User: The target is the cyanophage baseplate Pam3 plug gp18 domain-containing protein, and the binder is an 88-residue minibinder.

Target: MKYQIVLPVTANGSVSFDLDEIAIDFSWRTLRNGSMICDITTNDGENESKIGGRACVNLSPLLWESPWKSGKGNLYFMDKTGNDDPRYSEFNDRFILVYDDAYVFEGQGYAGD

Starting design: MKAKDFKKLAEKIFEKYSDLELVPAFVILDDKYQVAYFSKDKKQDVQKLIYDKNGTITLKVYTFEDDDYDVETFEITNEQAEELIKEI

The two are predicted to dock like this:
């Protein structure tokens, strides 16, 4: 199931939300060239994990490894109309932040599949 | 372009970067193909190749420096793509 996470339309900002019992703090900032970087903290009630300086790239799994027990699920930006990386001015319209609760890496595996 | 030709093109382009530990992720969405290559060490996108079903082939290259990055975008012509996937 895919869900959209609504973001404030601001060059720099943050939101906090819970997804399937994982608490997530998601913050973003806009670089001089207009590209975006995010920092993400996940907390499952026992462990906190931090991912800093993550480039906001279209369709890229922002959490890398799933924090959910199933081993599935991730966050990614999606360009609904093209193939560009997200820009804050079109958040929630052209560029949406997606939670996909069934996400897995698909493609040619790296060592260990 | 067929999916198998796109995968071969991507392999040829990224063969030149064989000294990098890259993790490919192949995605098919509606009318386009994409493969993204990630640095496993840094868990960051390094390059991605996009095939629009309108025939446009785009390569994006991400260059990271500290807390900043730049993106270069290149169009690859169909002729260039065919030359790259030929075996010589």
């Amino acid at each position: 199931m895919k869900y959209q996470i609504v973001l404030p339309v601001t060059a720099n900002g943050s939101v906090s939300f819970d997804l399937d019992e994982i608490a997530i703090d998601f913050s973003w900032r806009t670089l001089r060239n207009g590209s975006m970087i995010c920092d993400i903290t996940t907390n499952d009630g026992e462990n906190e994990s931090k991912i800093g300086g993550r480039a906001c790239v279209n369709l890229s799994p922002l959490l890398w490894e799933s924090p959910w027990k199933s081993g599935k699920g991730n966050l990614y930006f999606m360009d609904k109309t093209g193939n560009d990386d997200p820009r804050y001015s079109e958040f929630n319209d052209r560029f949406i932040l997606v939670y996909d609760d069934a996400y897995v890496f698909e493609g040619q595996g790296y060592a260990g599949d | 372009m067929k999916a198998k030709d796109f995968k071969k093109l991507a392999e040829k382009i990224f063969e030149k970067y064989s000294d990098l530990e890259l993790v490919p992720a192949f995605v098919i969405l509606d009318d386009k193909y994409q493969v993204a290559y990630f640095s496993k060490d840094k868990k960051q996108d390094v390059q991605k190749l996009i095939y629009d079903k309108n025939g446009t082939i785009t390569l994006k290259v991400y260059t990271f420096e500290d807390d900043d990055y730049d993106v270069e975008t290149f169009e690859i012509t169909n002729e260039q793509a065919e030359e790259l996937i030929k075996e010589i």

How does the design sit on the target?

Advisor: All structures and effects here are computed predictions and may not reflect real binding. The binder lays its strands across a largely loop-built surface. Binder A25, L29, Q34 and F38 cover target L59, P61, W64 and F105. Binder D45 and K48 form salt bridges with target R54 and D85, and binder Y62 also meets D85. Binder K32, I50 and K60 surround target N83, while binder Y69 rests among target L31, S35, M36, I37 and A55.

User: Call the best design so far the parent. Following K43->L, how does the binder compare with it?

Advisor: It is predicted to bind worse. In strand 3, K43 packs against target W64 and hydrogen-bonds through its backbone to target R54. The variant has no reliable pose. Leucine could in principle make both contacts, so they leave the loss unexplained.

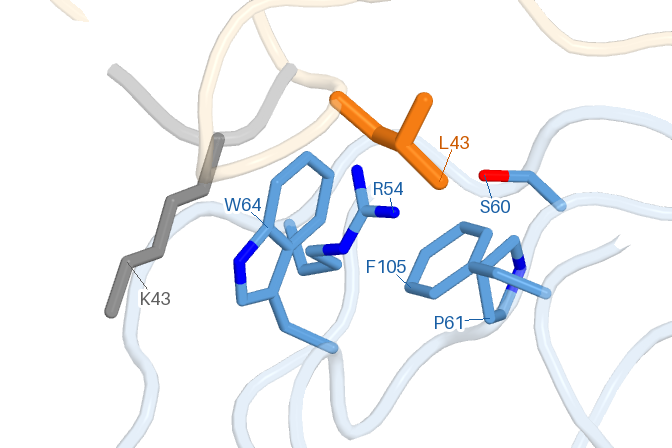
K43->L overlaid on the parent's pose, with the old side chain gray, the new one orange, and target R54, S60, P61, W64 and F105 blue. Dashes in these pictures mark polar contacts in a single prediction; the description keeps to bonds found in a majority of the models.

User: What does V27->N do to complex formation?

Advisor: Complex formation is predicted to be favored, and this variant becomes the parent. In strand 1, valine only grazes target L59. Asparagine grazes target L59 and Y103, while binder K43 leaves target W64. A small polar group may suit this spot, though such faint contacts hardly explain the gain.

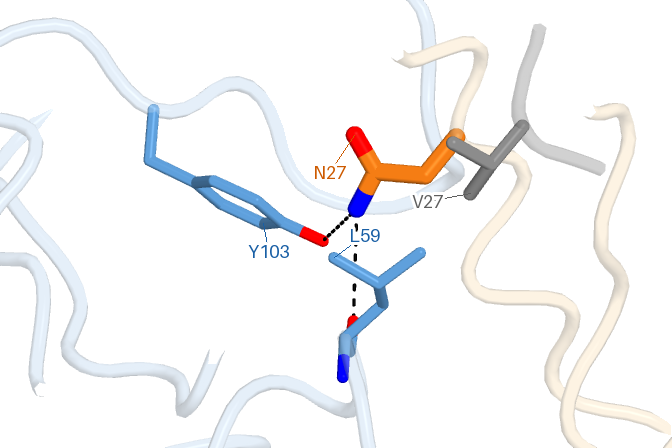
V27->N beside target L59 and Y103.

User: Is Q34->S a gain or a loss?

Advisor: A predicted gain, so it joins V27->N in the parent. In strand 2, serine keeps glutamine's packing on target L59 but gives up a hydrogen bond to the target N58 backbone. Binder K60 also loses its bond to target N83. In return, binder N27 settles against target L59, and the binder F26 backbone bonds to target Y103. The shorter side chain perhaps lets strand 1 sit closer.

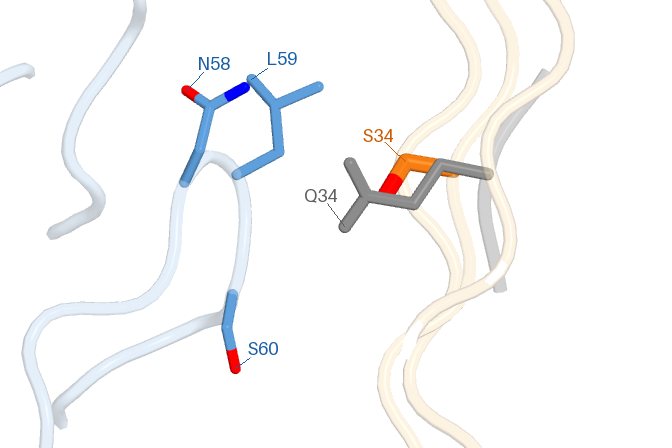
Q34->S beside target N58, L59 and S60.

User: Would K48->A make binding worse or better?

Advisor: Far worse, as modelled. From strand 3, K48 packs against target V57, hydrogen-bonds to the target N58 backbone and pairs with target D85. Alanine has neither the reach nor the charge, which probably explains why no dependable pose emerges.

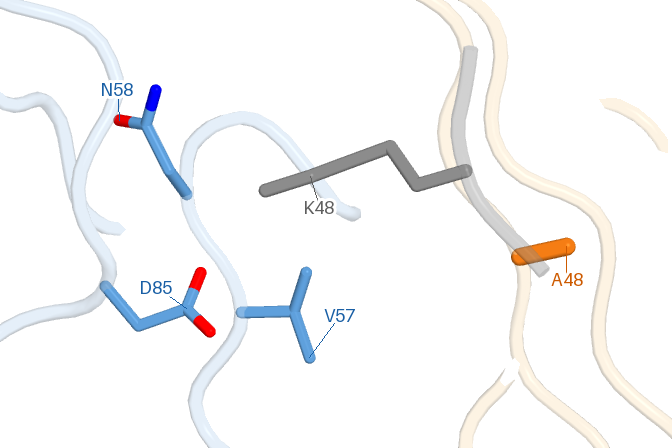
K48->A with target V57, N58 and D85.

User: Good or bad for binding: T56->N?

Advisor: Bad, the prediction says. Neither residue steadily touches the target from this strand 4 position. Yet binder A25, F26 and N27 lose contacts with target P61, Y103 and L59, respectively. The effect looks indirect, perhaps because threonine favors a strand more than asparagine does.

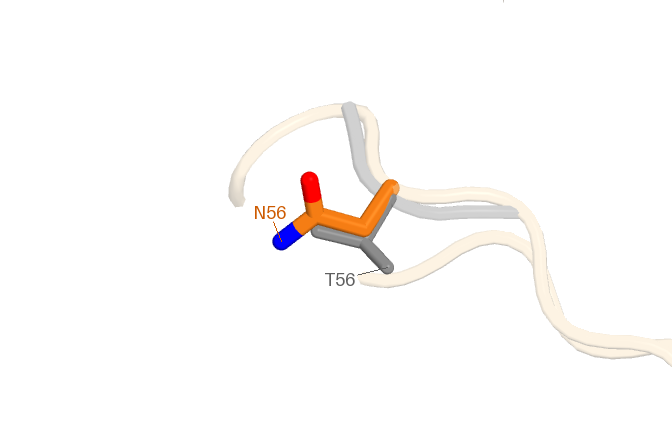
T56->N with the parent overlaid on the variant's pose and no target residue close enough to draw.

User: Does Y62->T improve affinity?

Advisor: No, predicted affinity drops sharply. In strand 4, Y62 lies against target V57 and D85 and hydrogen-bonds to D85. With threonine, the complex cannot be placed confidently. It keeps a hydroxyl, but presumably needs the ring to reach and cover these residues.

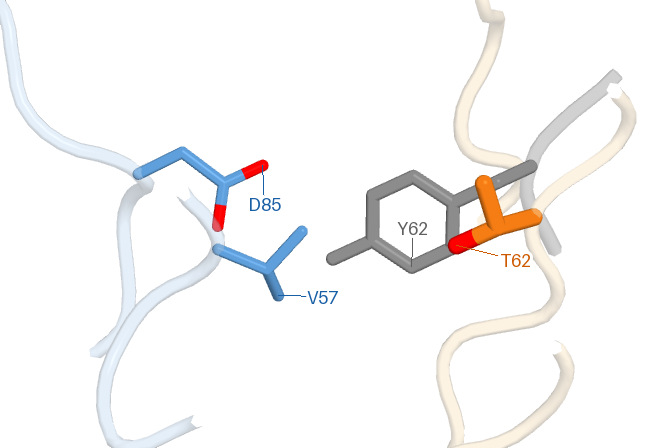
Y62->T with target V57 and D85.

User: How does the K7->F variant compare with the parent?

Advisor: It is expected to bind much worse. In helix 1, lysine only brushes target Y110. Phenylalanine packs against target G109, but binder A25, F26 and N27 lose contacts with target P61, Y103 and L59. The ring may win its peripheral contact by displacing strand 1.

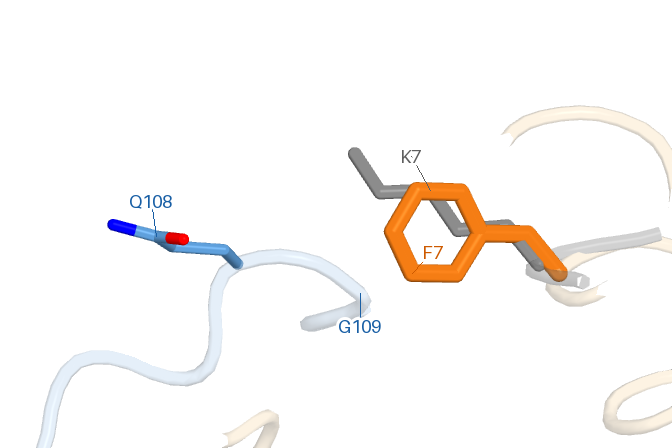
K7->F near target Q108 and G109, with the parent overlaid on the variant's pose.

User: How does Y69->E affect complex formation?

Advisor: Complex formation is predicted to be strongly disfavored. In strand 5, Y69 nestles among target L31, S35, M36, I37 and A55, and forms backbone-mediated hydrogen bonds with target N33 and M36. Glutamate yields no trustworthy pose, probably because it puts a charge where a ring covers a mostly nonpolar patch.

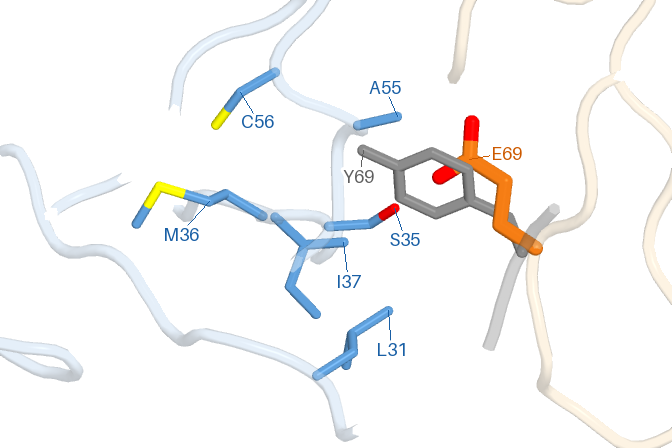
Y69->E overlaid on the parent's pose, with target L31, S35, M36, I37, A55 and C56.

User: Gain or loss for L29->E?

Advisor: A predicted loss. This loop leucine packs against target L59, whereas glutamate only skims target K2 and M78. Binder K60 regains its bond to target N83, but binder F26, K32 and K48 lose polar links to target Y103, N83 and D85. Target L59 seems to prefer a nonpolar partner here.

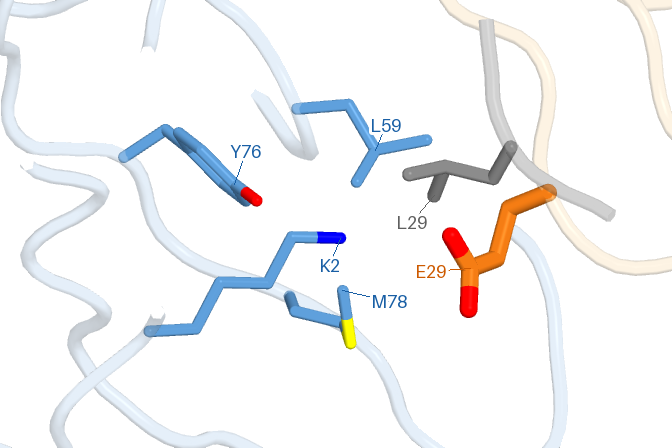
L29->E among target K2, L59, Y76 and M78.

User: Would N27->D be better or worse?

Advisor: Worse, by prediction. In this parent, N27 hydrogen-bonds to the target L59 backbone and packs against target L59 and Y76. With aspartate the pose shifts, leaving it only faintly touching target G109. Binder K60 bonds to target N83, but binder A25 leaves target P61 and binder K48 loses its salt bridge. Aspartate has a similar shape, so its charge or lack of a side-chain hydrogen-bond donor is the likely problem.

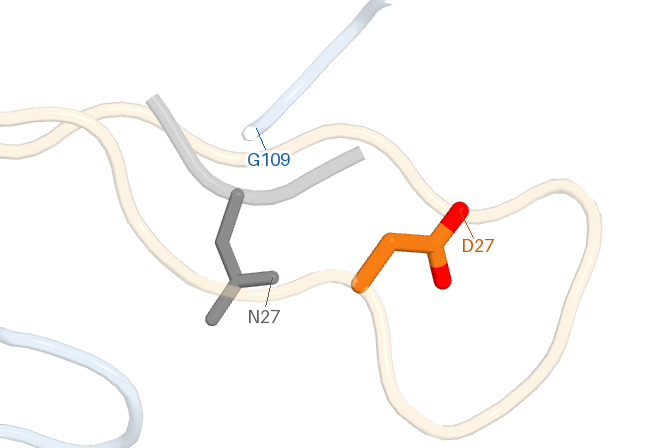
N27->D near target G109, with the parent overlaid on the variant's pose.

User: Good or bad: K7->R together with K48->L?

Advisor: Very bad, according to the model, which finds no convincing pose. Arginine retains the charge of K7, which only brushes target Y110. Leucine cannot supply the bonds K48 makes to target N58 and D85. That echoes K48->A, but the two mutations' effects cannot be separated here.

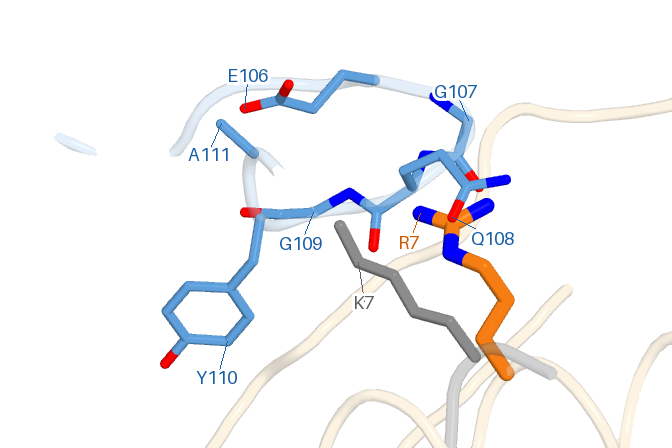
K7->R overlaid on the parent's pose, with target E106 through A111.

User: Does N27->K raise affinity?

Advisor: No, computed affinity falls steeply. Lysine hardly touches target L59, giving up asparagine's hydrogen bond and packing. Binder K43 returns to target W64, but binder F26 and D52 lose bonds to target Y103 and N83. Across valine, aspartate, lysine and asparagine, this site appears to prefer a compact, uncharged, polar residue.

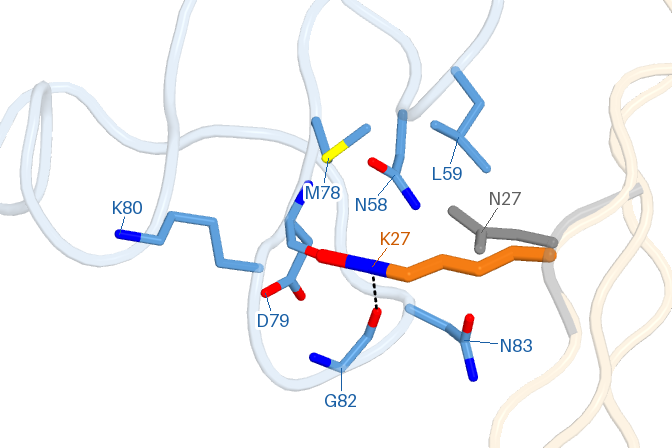
N27->K near target N58, L59, M78 and N83, with the parent overlaid on the variant's pose.

User: How does the binder compare with the parent after D45->N?

Advisor: Its predicted binding is weaker. In strand 3, asparagine preserves the hydrogen bond to target S60 and packs against target V57, but loses aspartate's salt bridge with target R54. The bridge from binder K48 to target D85 goes too. Binder F38 gains packing on target P61, which apparently cannot make up for the lost charge pairs.

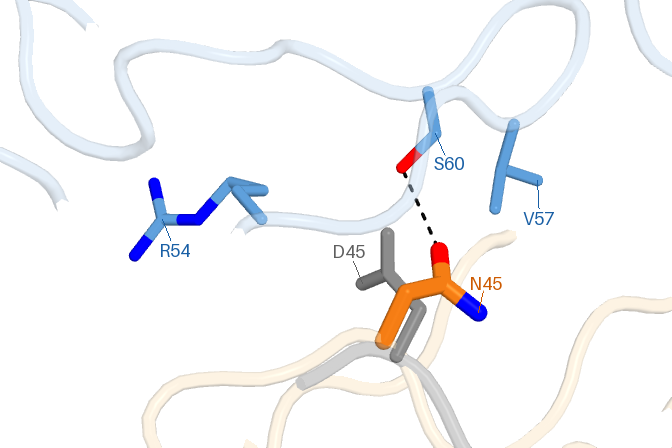
D45->N with target R54, V57 and S60.

User: What is the effect of I28->V on complex formation?

Advisor: The complex is predicted to be heavily disfavored, although neither residue makes a lasting target contact from strand 1. Binder L29 and K60 gain contacts with target M78 and N83, while binder N27 loses its packing on target L59 and binder K48 its salt bridge. The missing methyl group may support the binder's own fold, but the contacts do not explain so large a drop.

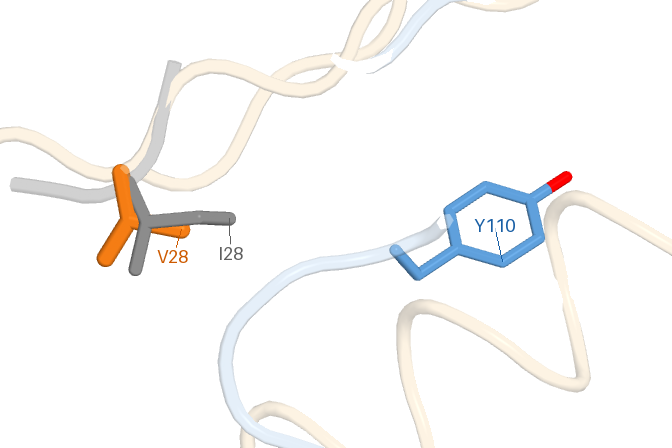
I28->V near target Y110.

User: Is Y69->K a loss or a gain?

Advisor: A large predicted loss, with no well-defined pose. Like glutamate, lysine removes the ring from the patch around target L31, I37 and A55. Since both charges fare badly, broad, largely nonpolar packing is probably what matters.

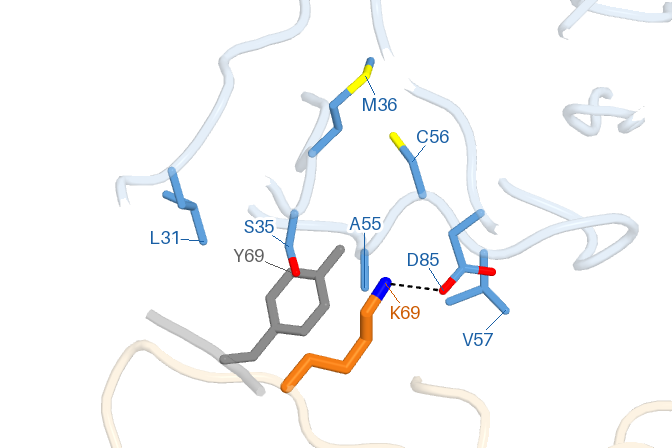
Y69->K with target L31, S35, M36, A55, C56, V57 and D85.

User: Would I50->L with T56->N be better or worse?

Advisor: Neither, as predicted, so the parent stays. In strand 3, L50 keeps isoleucine's packing on target N83 and adds target N58. Binder N56 bonds through its backbone to target N83, where threonine had no steady contact. The pose shifts: binder A25, N27 and L29 gain contacts with target Y110, Y103 and Y76, while contacts with target P61 and F105 are lost. Since T56->N alone does worse, leucine may be compensating.

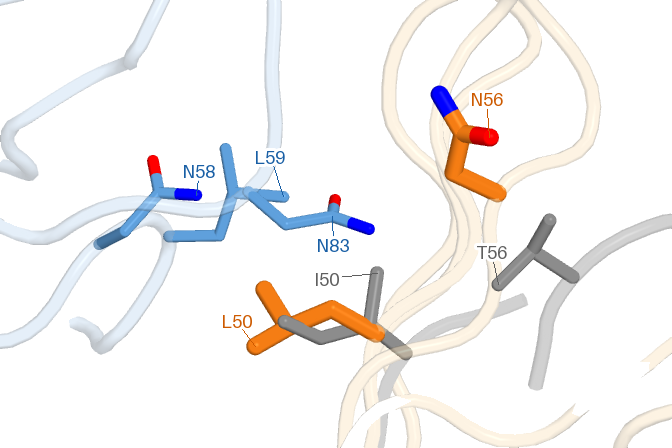
I50->L and T56->N with target N58, L59 and N83.

User: Good or bad: N27->K plus F38->E?

Advisor: Very bad in the prediction, with no credible pose. Binder N27 loses the amide that suits target L59, and strand 2 loses the ring that rests on target W64. Glutamate seems a poor partner for tryptophan, but N27->K is already very damaging alone, so the share of F38->E is unknown.

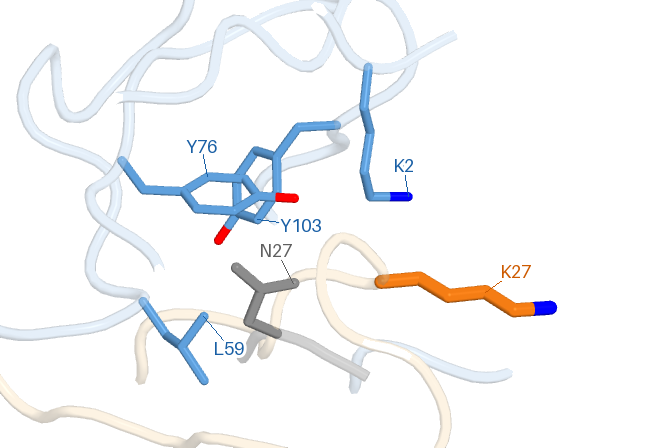
N27->K overlaid on the parent's pose, with target K2, L59, Y76 and Y103.

User: Does I50->L with N78->Q improve affinity?

Advisor: Yes, predicted affinity improves, and both mutations enter the parent. Binder L50 packs against target N83 as isoleucine does, and position 78, in helix 2, has no steady target contact before or after. Binder A25 gains target W64, while binder V23 leaves target F105. These small changes do not explain the gain, and neither mutation can take sole credit.

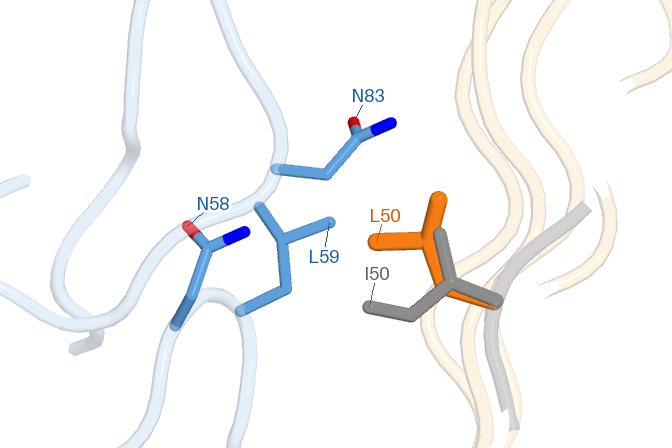
I50->L with target N58, L59 and N83.

User: How does K48->A compare with this new parent?

Advisor: It is again predicted to bind far worse, without a reliable pose. The updated parent apparently still depends on K48 reaching target V57, N58 and D85.

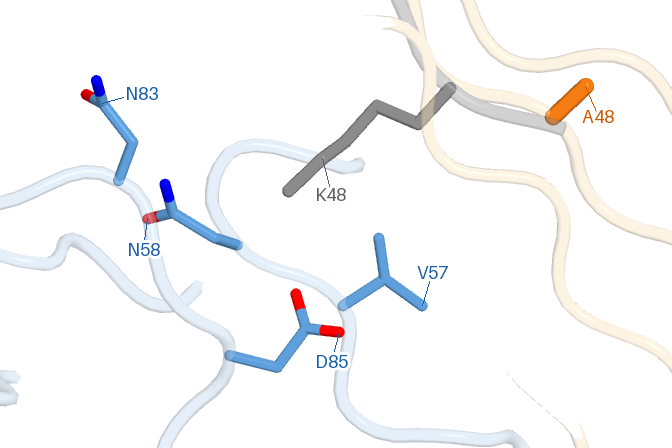
K48->A overlaid on the parent's pose, with target V57, N58, N83 and D85.

User: Which design is best overall?

Advisor: The one carrying V27->N, Q34->S, I50->L and N78->Q. It has a confidently modelled interface and is predicted to bind far better than the starting design.

Final design: MKAKDFKKLAEKIFEKYSDLELVPAFNILDDKYSVAYFSKDKKQDVQKLLYDKNGTITLKVYTFEDDDYDVETFEITQEQAEELIKEI

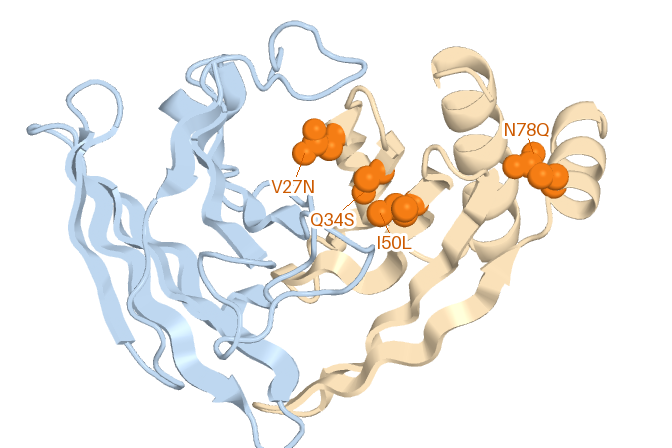
The whole final complex, with the target pale blue, the binder pale orange, and side chains that differ from the start as orange spheres.

User: What does this target want from a binder?

Advisor: The predictions favor two aromatic anchors: binder Y69 on the patch around target L31, I37 and A55, and binder Y62 against target V57 and D85. They also favor matched charges, with binder K48 facing target D85 and binder D45 facing target R54.

Around target L59, they favor a neutral amide at binder position 27, a nonpolar leucine at 29 and a small serine at 34. Binder A25 and F38 cover target W64, though neither is tested alone, and binder L50 with Q78 is favored as a pair.

They argue against charges at binder positions 27 or 69, glutamate at 29, shortening Y62, removing the charge of D45 or K48, and placing phenylalanine at 7 or leucine at 43. They also favor keeping binder I28 and T56, since even residues with no steady target contact appear to help hold the interface in place.